# Editing an antibody against a Methylobacterium DUF6894 protein

The target is a DUF6894 domain-containing protein from Methylobacterium.

Target sequence: MPQRYFFRLVHAETVIEDPTGVVADDLDQALVEALAAIAELRTEGELPGDAGDWQLEIKDEAGILLSTLHLD

Starting antibody Fv, numbered sequentially along each chain: VH: EVQLVQSGAEVKKPGESLRISCKGSGYTSDYYTITWVRQMPGKGLEWMGRIYMRNSKTNYSPSFQGHVTISADKSISTAYLQWSSLKASDTAMYYCARANVWNPYLFEYWGQGTLVTVSS VL: DIQMTQSPSSLSASVGDRVTITCRASQSLRYYLNWYQQKPGKAPKLLIYAADRLQSGVPSRFSGSGSGTDFTLTISSLQPEDFATYYCQQGTRRPPPTFGQGTKVEIK

Co-folded model of the target and the binder:
């Protein structure tokens, strides 16, 4: 059942939040959508490609943290 | 609350230059895009291009590449749409719209529009 | 480019009518399809995102359905303030974000 997932990308004091949410079929698909968005941000120069220690958080509509990924 | 306020209507002659503006307020992040959309009289909506406000990176529709310039002044949260030489066919309403970087083609917030009239 | 085709281009309806507008995409959008309402002289307003999700502040008489290439906007009981032009828009990450040609809903 599709639901909204809320993404939050964190590095030091910088936070890139999604106040609207992205609809996906499940958590695996939500991760695919988040990684696609992050790849686009890197291509558009918003995230330096060699800046490590970014952390992706995925929450559901209830605000429950479902996943945390460390990005290199 | 997010708001987008555009500059006022313009009446110009062919060959003149023009820059119109879209000033945003009501948000705490610079991770968003401003999109420009053209609507010719009696016609539908056409995506012209966008700008990432944090780094001024632009993407253009192939139909508008080389015809218009999209730019920004991040210090005043303002995006611009600019013509170096207007044509009568540029007569249209121009809207700006905002999208966050996670949903880049979901246009939640729109400016009120700027009517540009180009006639001799 | 993903082509978006709306049907009908225009329709006439009375207050209280059930109105249905369709949108077809040339490629699958899954469910990443948005609907906008535009009144004369005003900016477009987001009504529905992700095919069936109602934007905050939009009346519940509006609903969306569909997935893949075929999508529908329904107004269950048309109100006077609903006479407007409606646009679908592909909201996938595949640029450019194209709009349907619009459906004008007029008073009968």
């Amino acid at each position: 059942m599709p639901q909204r997932y809320f993404f939050r990308l964190v590095h030091a004091e910088t936070v890139i939040e999604d106040p609207t949410g992205v609809v996906a079929d499940d958590l695996d698909q939500a991760l695919v959508e988040a990684l696609a968005a992050i790849a686009e941000l890197r291509t558009e120069g918003e995230l330096p490609g060699d800046a490590g220690d970014w952390q992706l958080e995925i929450k559901d509509e209830a605000g429950i943290l479902l996943s945390t990924l460390h990005l290199d | 609350e997010v708001q987008l306020v555009q500059s006022g209507a313009e009446v110009k002659k062919p060959g003149e230059s023009l820059r119109i503006s879209c000033k945003g307020s009501g948000y705490t992040s610079d991770y968003y895009t401003i999109t420009w959309v053209r609507q010719m009289p009696g016609k539908g909506l056409e995506w012209m291009g966008r700008i990432y406000m944090r780094n001024s990176k632009t993407n253009y529709s192939p139909s508008f590449q080389g015809h218009v310039t999209i730019s920004a002044d991040k210090s005043i949260s303002t995006a611009y749409l600019q013509w170096s030489s207007l044509k009568a066919s540029d007569t249209a309403m121009y809207y700006c719209a905002r999208a966050n970087v996670w949903n880049p083609y979901l246009f939640e917030y729109w400016g009120q529009g700027t009517l540009v009239t180009v006639s001799s | 480019d993903i082509q978006m085709t709306q049907s009908p281009s225009s329709l006439s309806a009375s207050v209280g009518d059930r109105v249905t507008i369709t949108c077809r995409a040339s490629q699958s959008l899954r469910y990443y399809l948005n609907w906008y309402q535009q009144k004369p002289g005003k900016a477009p307003k987001l009504l529905i995102y992700a095919a069936d999700r109602l934007q905050s502040g939009v009346p519940s008489r509006f609903s969306g359905s569909g997935s893949g290439t075929d999508f529908t906007l329904t107004i269950s009981s048309l109100q006077p303030e609903d006479f407007a032009t409606y646009y679908c828009q592909q909201g996938t990450r595949r640029p450019p974000p194209t709009f349907g040609q619009g459906t004008k809903v007029e008073i009968k």

All structures and binding outcomes here are computed predictions, not measurements.

## Light-chain CDR2 and the heavy-chain rim

The first step changes light-chain arginine 53 to tyrosine, and predicted affinity improves. The arginine, in CDR2, hydrogen-bonds to the backbone of the target's Pro2 but puts a positive charge near the target's Arg4. Tyrosine gives up that bond, keeps the contact with the target's Val23 and packs against Arg4. Replacing repulsion with packing probably explains the gain, and the edit joins the parent sequence.

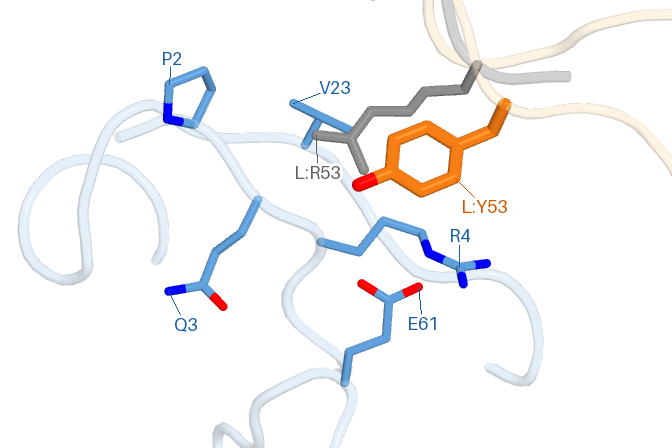
Light-chain arginine 53 to tyrosine, with the old side chain gray, the new one orange and target residues, including Pro2, Arg4 and Val23, blue. In every panel, a dashed line is a polar contact in that particular model; a bond that most other predictions lack is treated as absent in the text.

The next step changes heavy-chain tyrosine 31 to asparagine, asparagine 55 to aspartate and leucine 106 to isoleucine. Modelled binding appears badly compromised, so the parent sequence stands. Heavy-chain Asn31 loses the target's Thr14, and heavy-chain Ile106 only grazes the target's Thr20. Heavy-chain Asp55 forfeits backbone hydrogen bonds to the target's Glu44 and Gly45 and brings negative charge near Glu46. Any of these could contribute.

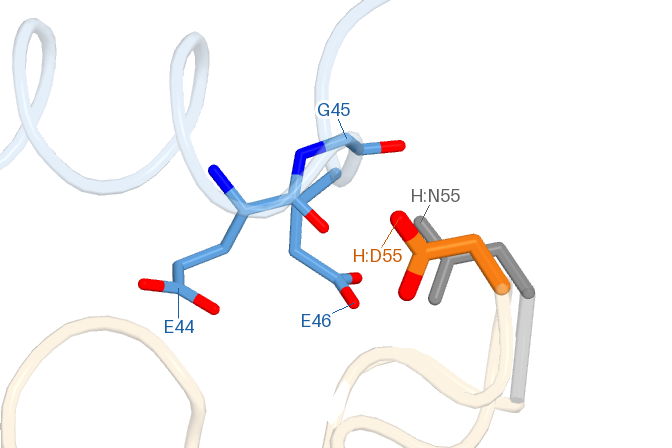
Heavy-chain asparagine 55 to aspartate, beside the target's Glu44, Gly45 and Glu46.

## The tip of heavy-chain CDR3

Heavy-chain asparagine 103 to glutamine looks like an upgrade in predicted binding. Asparagine only brushes the target's Gly21 and Val22. Glutamine, one methylene longer, hydrogen-bonds to the target's Asp18 and Gly21 backbone and packs against Asp18 and Val22. Nearby, heavy-chain Asn100 also gains a bond to Asp18. The extra reach seems to bring the amide to its partners, and the edit is kept.

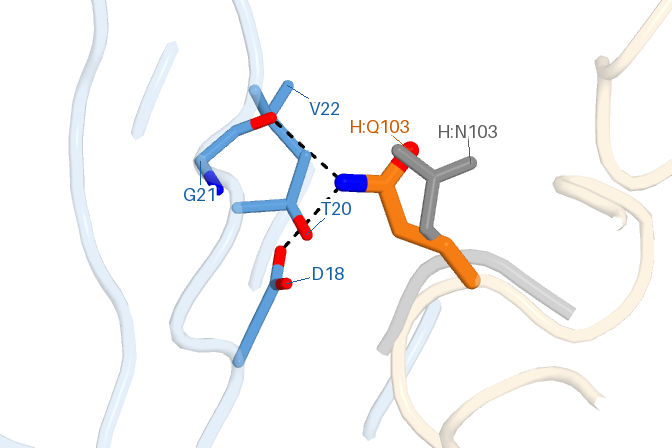
Heavy-chain asparagine 103 to glutamine, with the target's Asp18, Gly21 and Val22.

With heavy-chain tryptophan 102 to lysine, predicted affinity declines steeply. The tryptophan lies between the target's strands and a helix, touching Phe7, Leu9, Ile16, Ala34, Ala37, Ile38 and Leu56, among others. Lysine hydrogen-bonds to the strand backbone but loses the helix and Leu56. A thin, charged side chain is probably a poor filling for this largely hydrophobic pocket, and tryptophan stays.

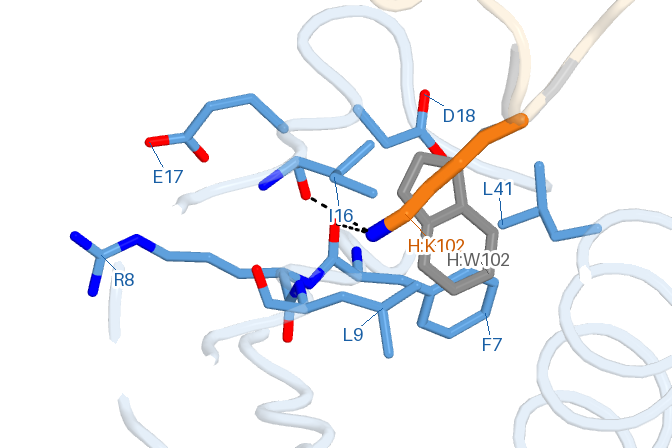
Heavy-chain tryptophan 102 to lysine, among the target's Phe7, Leu9, Ile16 and Asp18.

## Both CDR3 loops and the surrounding contacts

The following step changes heavy-chain tyrosine 105 to serine, light-chain threonine 92 to tyrosine and light-chain proline 95 to leucine. Together they appear to boost modelled binding, and all enter the parent sequence. None of these positions touches the target consistently, before or after. Light-chain Arg93 gains packing against the target's Ala36, while heavy-chain Arg50 loses salt bridges to the target's Glu40 and Glu44. The contacts do not explain the gain, and no single edit can claim it.

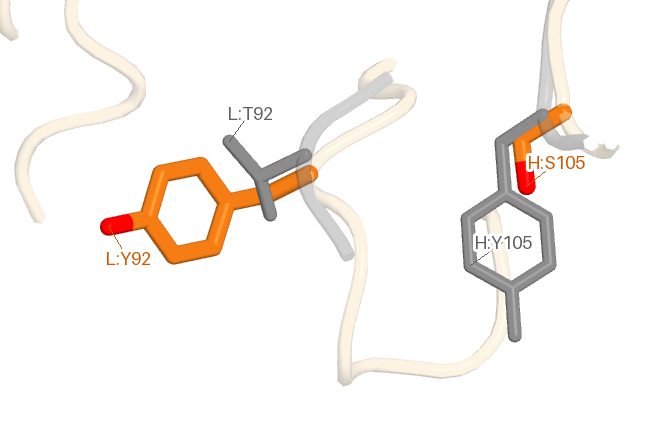
Heavy-chain tyrosine 105 to serine and light-chain threonine 92 to tyrosine, with no target residue near enough to draw.

Combining heavy-chain tyrosine 31 to methionine, heavy-chain arginine 54 to proline and light-chain tyrosine 53 to tryptophan looks like a major downgrade in computed binding. Heavy-chain Met31 keeps the target's Ile16 but loses Thr14 and Glu46. Heavy-chain Pro54 cannot make arginine's salt bridge to the target's Glu46, and light-chain Trp53 trades the target's Val23 for Glu61. The individual costs cannot be separated, and the set is dropped.

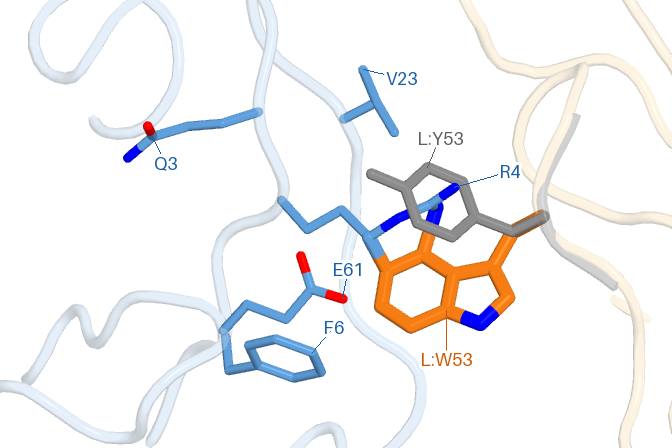
Light-chain tyrosine 53 to tryptophan, near the target's Arg4, Val23 and Glu61.

For heavy-chain glutamine 103 to tryptophan, predicted affinity falls. The ring still packs against the target's Asp18 and Val22, but the hydrogen bonds to Asp18 and Gly21 disappear, as does heavy-chain Asn100's hold on Asp18. Glutamine stays. Its advantage seems to need a well-placed polar group as well as length.

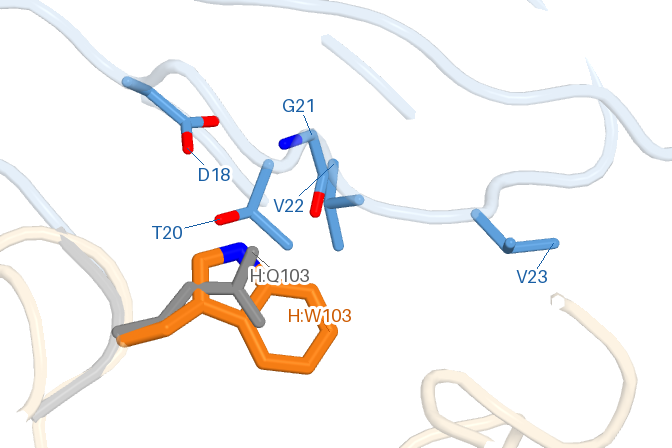
Heavy-chain glutamine 103 to tryptophan, with the target's Asp18, Gly21 and Val22.

Another step changes heavy-chain glutamine 103 to asparagine, light-chain tyrosine 53 to arginine and light-chain leucine 95 to proline. Modelled binding appears to suffer greatly, and the parent sequence is unchanged. Heavy-chain Asn103 loses glutamine's hydrogen bonds. Light-chain Arg53 finds a salt bridge to the target's Glu61 but again sits by the like-charged Arg4, while light-chain Pro95 makes no lasting contact. All are reversions to the start, and the result agrees with the earlier single edits.

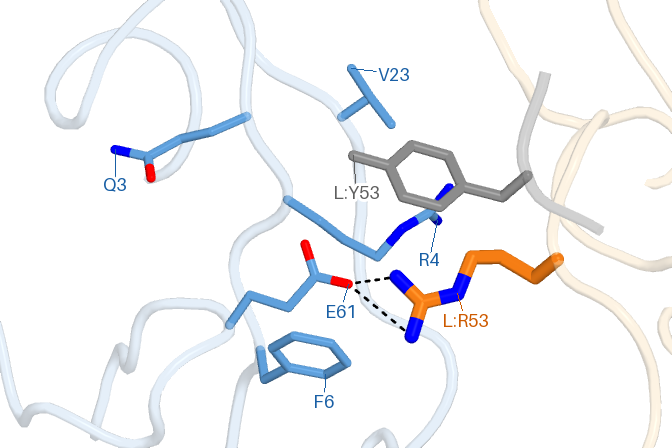
Light-chain tyrosine 53 to arginine, near the target's Arg4, Val23 and Glu61.

## Heavy-chain CDR2 and the target's acidic loop

Heavy-chain arginine 54 to serine looks like a wash in predicted binding. Arginine forms a salt bridge with the target's Glu46, bonds to the Gly45 backbone and packs against Pro48. Serine replaces all this with a hydrogen bond to Glu46. Arginine stays, but its charge seems dispensable, perhaps because water competes for such salt bridges.

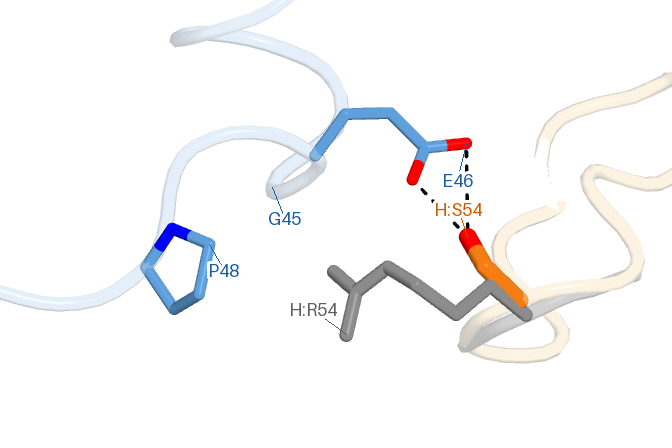
Heavy-chain arginine 54 to serine, with the target's Gly45, Glu46 and Pro48.

Heavy-chain asparagine 55 to serine leaves predicted affinity about level, and is not adopted. Serine keeps the hydrogen bond to the backbone of the target's Glu44 and swaps the one to Gly45 for bonds to Glu46. Heavy-chain Lys57 loses its salt bridge to Glu44. The gains and losses may simply cancel.

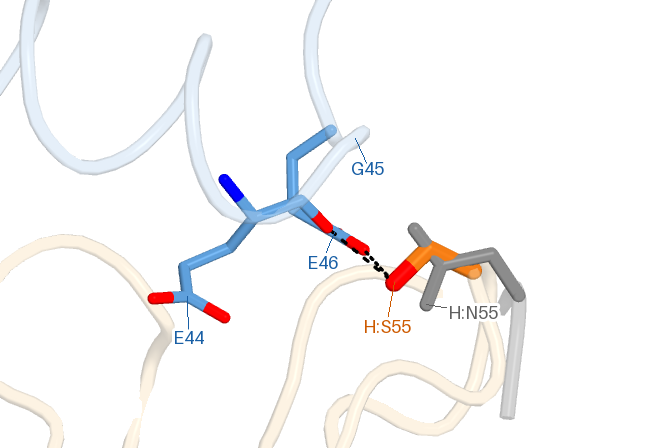
Heavy-chain asparagine 55 to serine, beside the target's Glu44, Gly45 and Glu46.

Heavy-chain asparagine 55 to isoleucine appears neutral for modelled binding, so asparagine remains. Isoleucine has no polar side-chain group and just packs against the target's Gly45 and Glu46. Asparagine's hydrogen bonds therefore seem optional. Both uncharged replacements are tolerated, while the earlier aspartate was never tested alone.

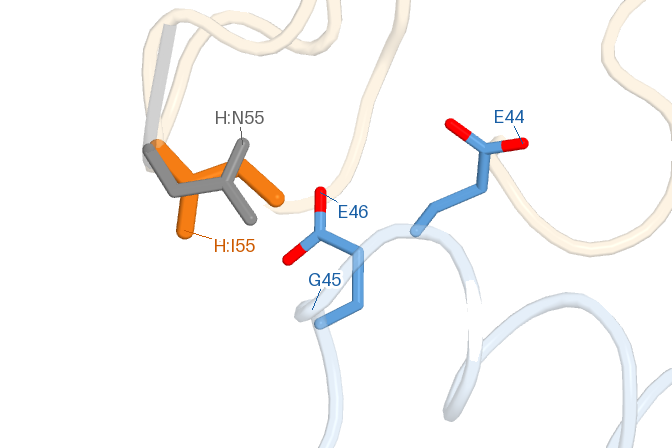
Heavy-chain asparagine 55 to isoleucine, beside the target's Glu44, Gly45 and Glu46.

## The pocket and its flanks

Changing heavy-chain arginine 54 to methionine, heavy-chain tryptophan 102 to serine and light-chain arginine 30 to proline looks like a severe downgrade in computed binding. Heavy-chain Met54 hardly reaches the target's Glu46, and light-chain Pro30 loses contact with the target's Gln29 and the salt bridge to Glu33. Heavy-chain Ser102 touches only the target's Asp18. Given the lysine result, the vacated pocket is a likely cause, though it is not isolated here. None is kept.

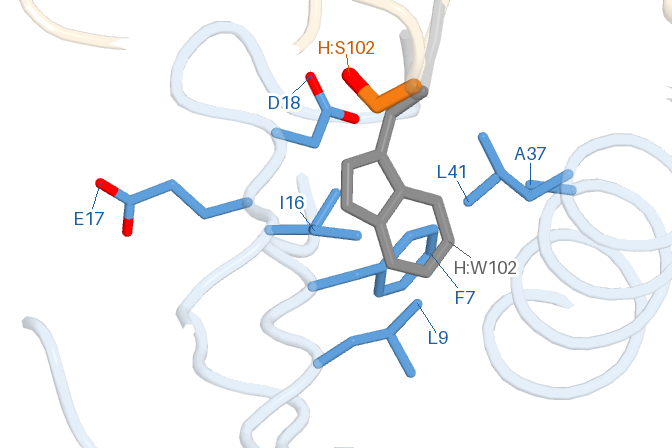
Heavy-chain tryptophan 102 to serine, among the target's Phe7, Leu9, Ile16 and Asp18.

The next step changes heavy-chain lysine 57 to asparagine, tryptophan 102 to isoleucine and glutamine 103 to proline. Predicted affinity drops sharply, and the parent sequence holds. Heavy-chain Asn57 exchanges a salt bridge with the target's Glu44 for a bond to its backbone. Heavy-chain Ile102 reaches the target's Phe7, Ile16 and Leu41 but misses Leu9, Ala34, Ala37 and Ile38. Heavy-chain Pro103 loses glutamine's hydrogen bonds. Isoleucine may be too small for the pocket, but the other edits cloud that reading.

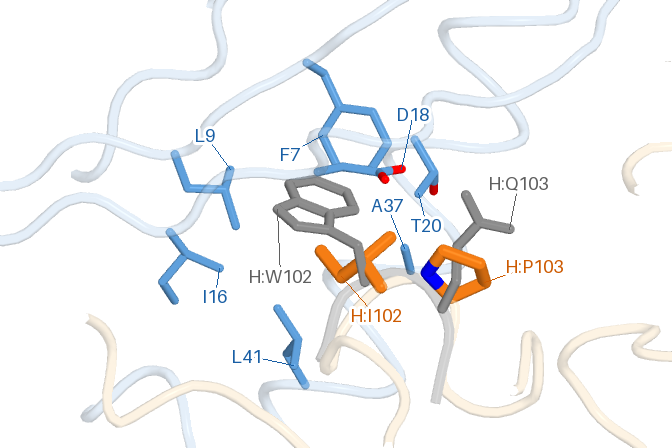
Heavy-chain tryptophan 102 to isoleucine and glutamine 103 to proline, with the target's Phe7, Ile16, Asp18 and Leu41.

Heavy-chain tyrosine 31 to arginine, light-chain tyrosine 32 to arginine and light-chain tyrosine 53 to aspartate together appear to weaken modelled binding. The new residues form salt bridges with the target's Glu46, Glu33 and Arg4, respectively, but lose the tyrosines' packing against its Thr14, Val22 and Val23. Heavy-chain Trp102 also loses some pocket contacts. Matching charges apparently fails to repay the lost packing, and the tyrosines stay.

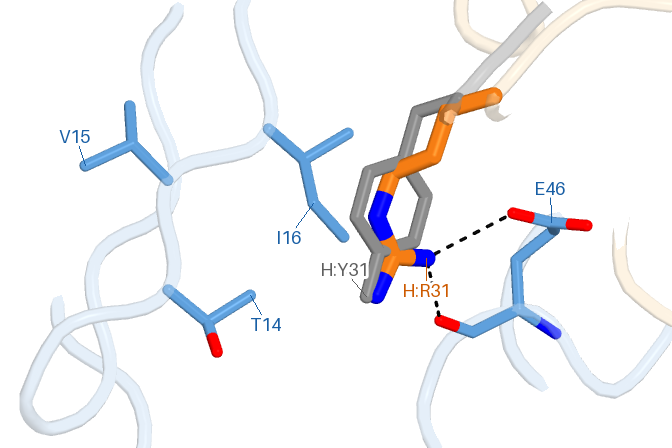
Heavy-chain tyrosine 31 to arginine, near the target's Thr14, Ile16 and Glu46.

## The light-chain framework and heavy-chain loops

Light-chain tyrosine 49 to phenylalanine looks like an even trade in predicted binding. This framework residue loses its hydroxyl and its hydrogen bond to the target's Arg4, but the ring packs against Arg4 and still touches Thr20. The hydroxyl seems to add little, and the parent sequence keeps tyrosine.

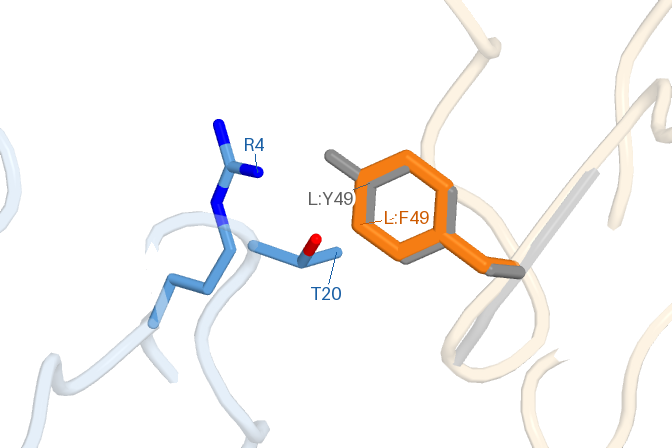
Light-chain tyrosine 49 to phenylalanine, with the target's Arg4 and Thr20.

Heavy-chain lysine 57 to asparagine, now on its own, brings no real shift in predicted affinity and is not kept. A hydrogen bond to the target's Glu44 replaces lysine's salt bridge and its bond to the Thr43 backbone. This suggests that the earlier combination containing this edit suffered mainly from its changes at heavy-chain positions 102 and 103.

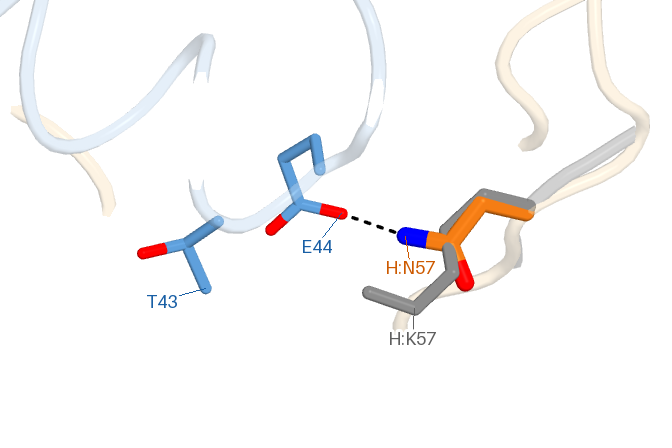
Heavy-chain lysine 57 to asparagine, with the target's Thr43 and Glu44.

Heavy-chain valine 101 to histidine appears to compromise modelled binding, so valine stays. Both residues pack against the target's Leu41. Histidine also reaches the target's Glu46, while heavy-chain Tyr31 loses its contact there. The larger, more polar ring may crowd that neighbour or suit the leucine less well.

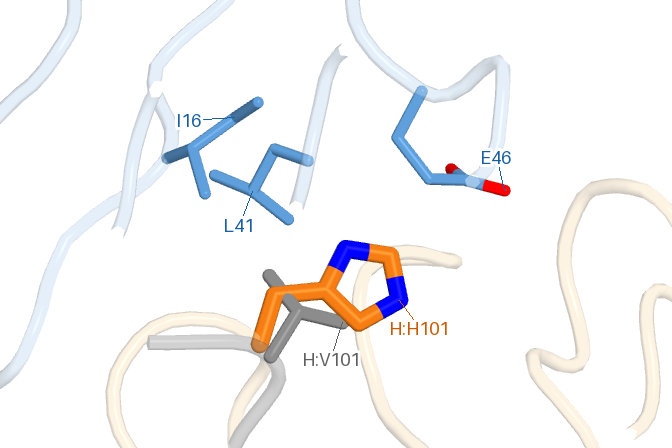
Heavy-chain valine 101 to histidine, near the target's Ile16, Leu41 and Glu46.

## The whole interface

The best design carries heavy-chain Gln103 and Ser105 with light-chain Tyr53, Tyr92 and Leu95. It is predicted to bind far better than the start, and its interface is modelled with confidence.

Its sequence: VH: EVQLVQSGAEVKKPGESLRISCKGSGYTSDYYTITWVRQMPGKGLEWMGRIYMRNSKTNYSPSFQGHVTISADKSISTAYLQWSSLKASDTAMYYCARANVWQPSLFEYWGQGTLVTVSS VL: DIQMTQSPSSLSASVGDRVTITCRASQSLRYYLNWYQQKPGKAPKLLIYAADYLQSGVPSRFSGSGSGTDFTLTISSLQPEDFATYYCQQGYRRLPPTFGQGTKVEIK

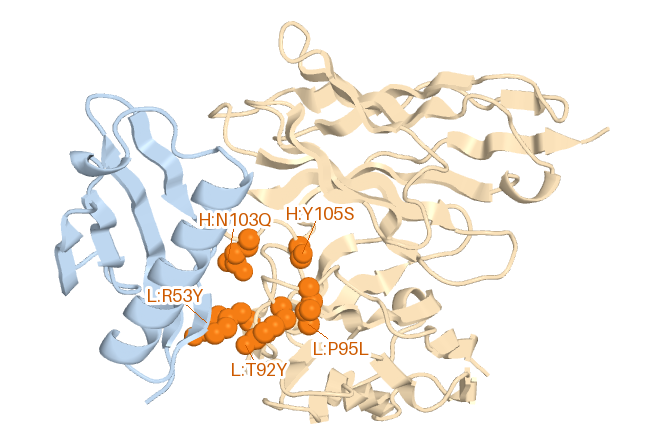
The final complex, with the target pale blue, the antibody pale orange and side chains that differ from the start as orange spheres.

The predictions favor a large aromatic at heavy-chain 102, filling the pocket lined by the target's Phe7, Leu9, Ile16, Ala37 and Ile38. Every design lacking that tryptophan fares much worse. Beside it, they favor a small hydrophobic residue at heavy-chain 101 against the target's Leu41, and glutamine at heavy-chain 103, long and polar enough to bond to the target's Asp18 and Gly21.

At light-chain 53, they favor tyrosine packed against the target's Arg4 and Val23. Tyrosines at heavy-chain 31 and light-chain 32 also seem worth keeping, as does the trio of heavy-chain Ser105 and light-chain Tyr92 and Leu95, though these were judged only in combinations. Heavy-chain 54, 55 and 57, facing the target's acidic loop, each tolerate an uncharged substitute, and light-chain 49 accepts either ring tested.

The predictions argue against shrinking or charging the pocket residue, adding bulk on either side of it, placing positive charge beside the target's Arg4, and trading aromatic packing for salt bridges.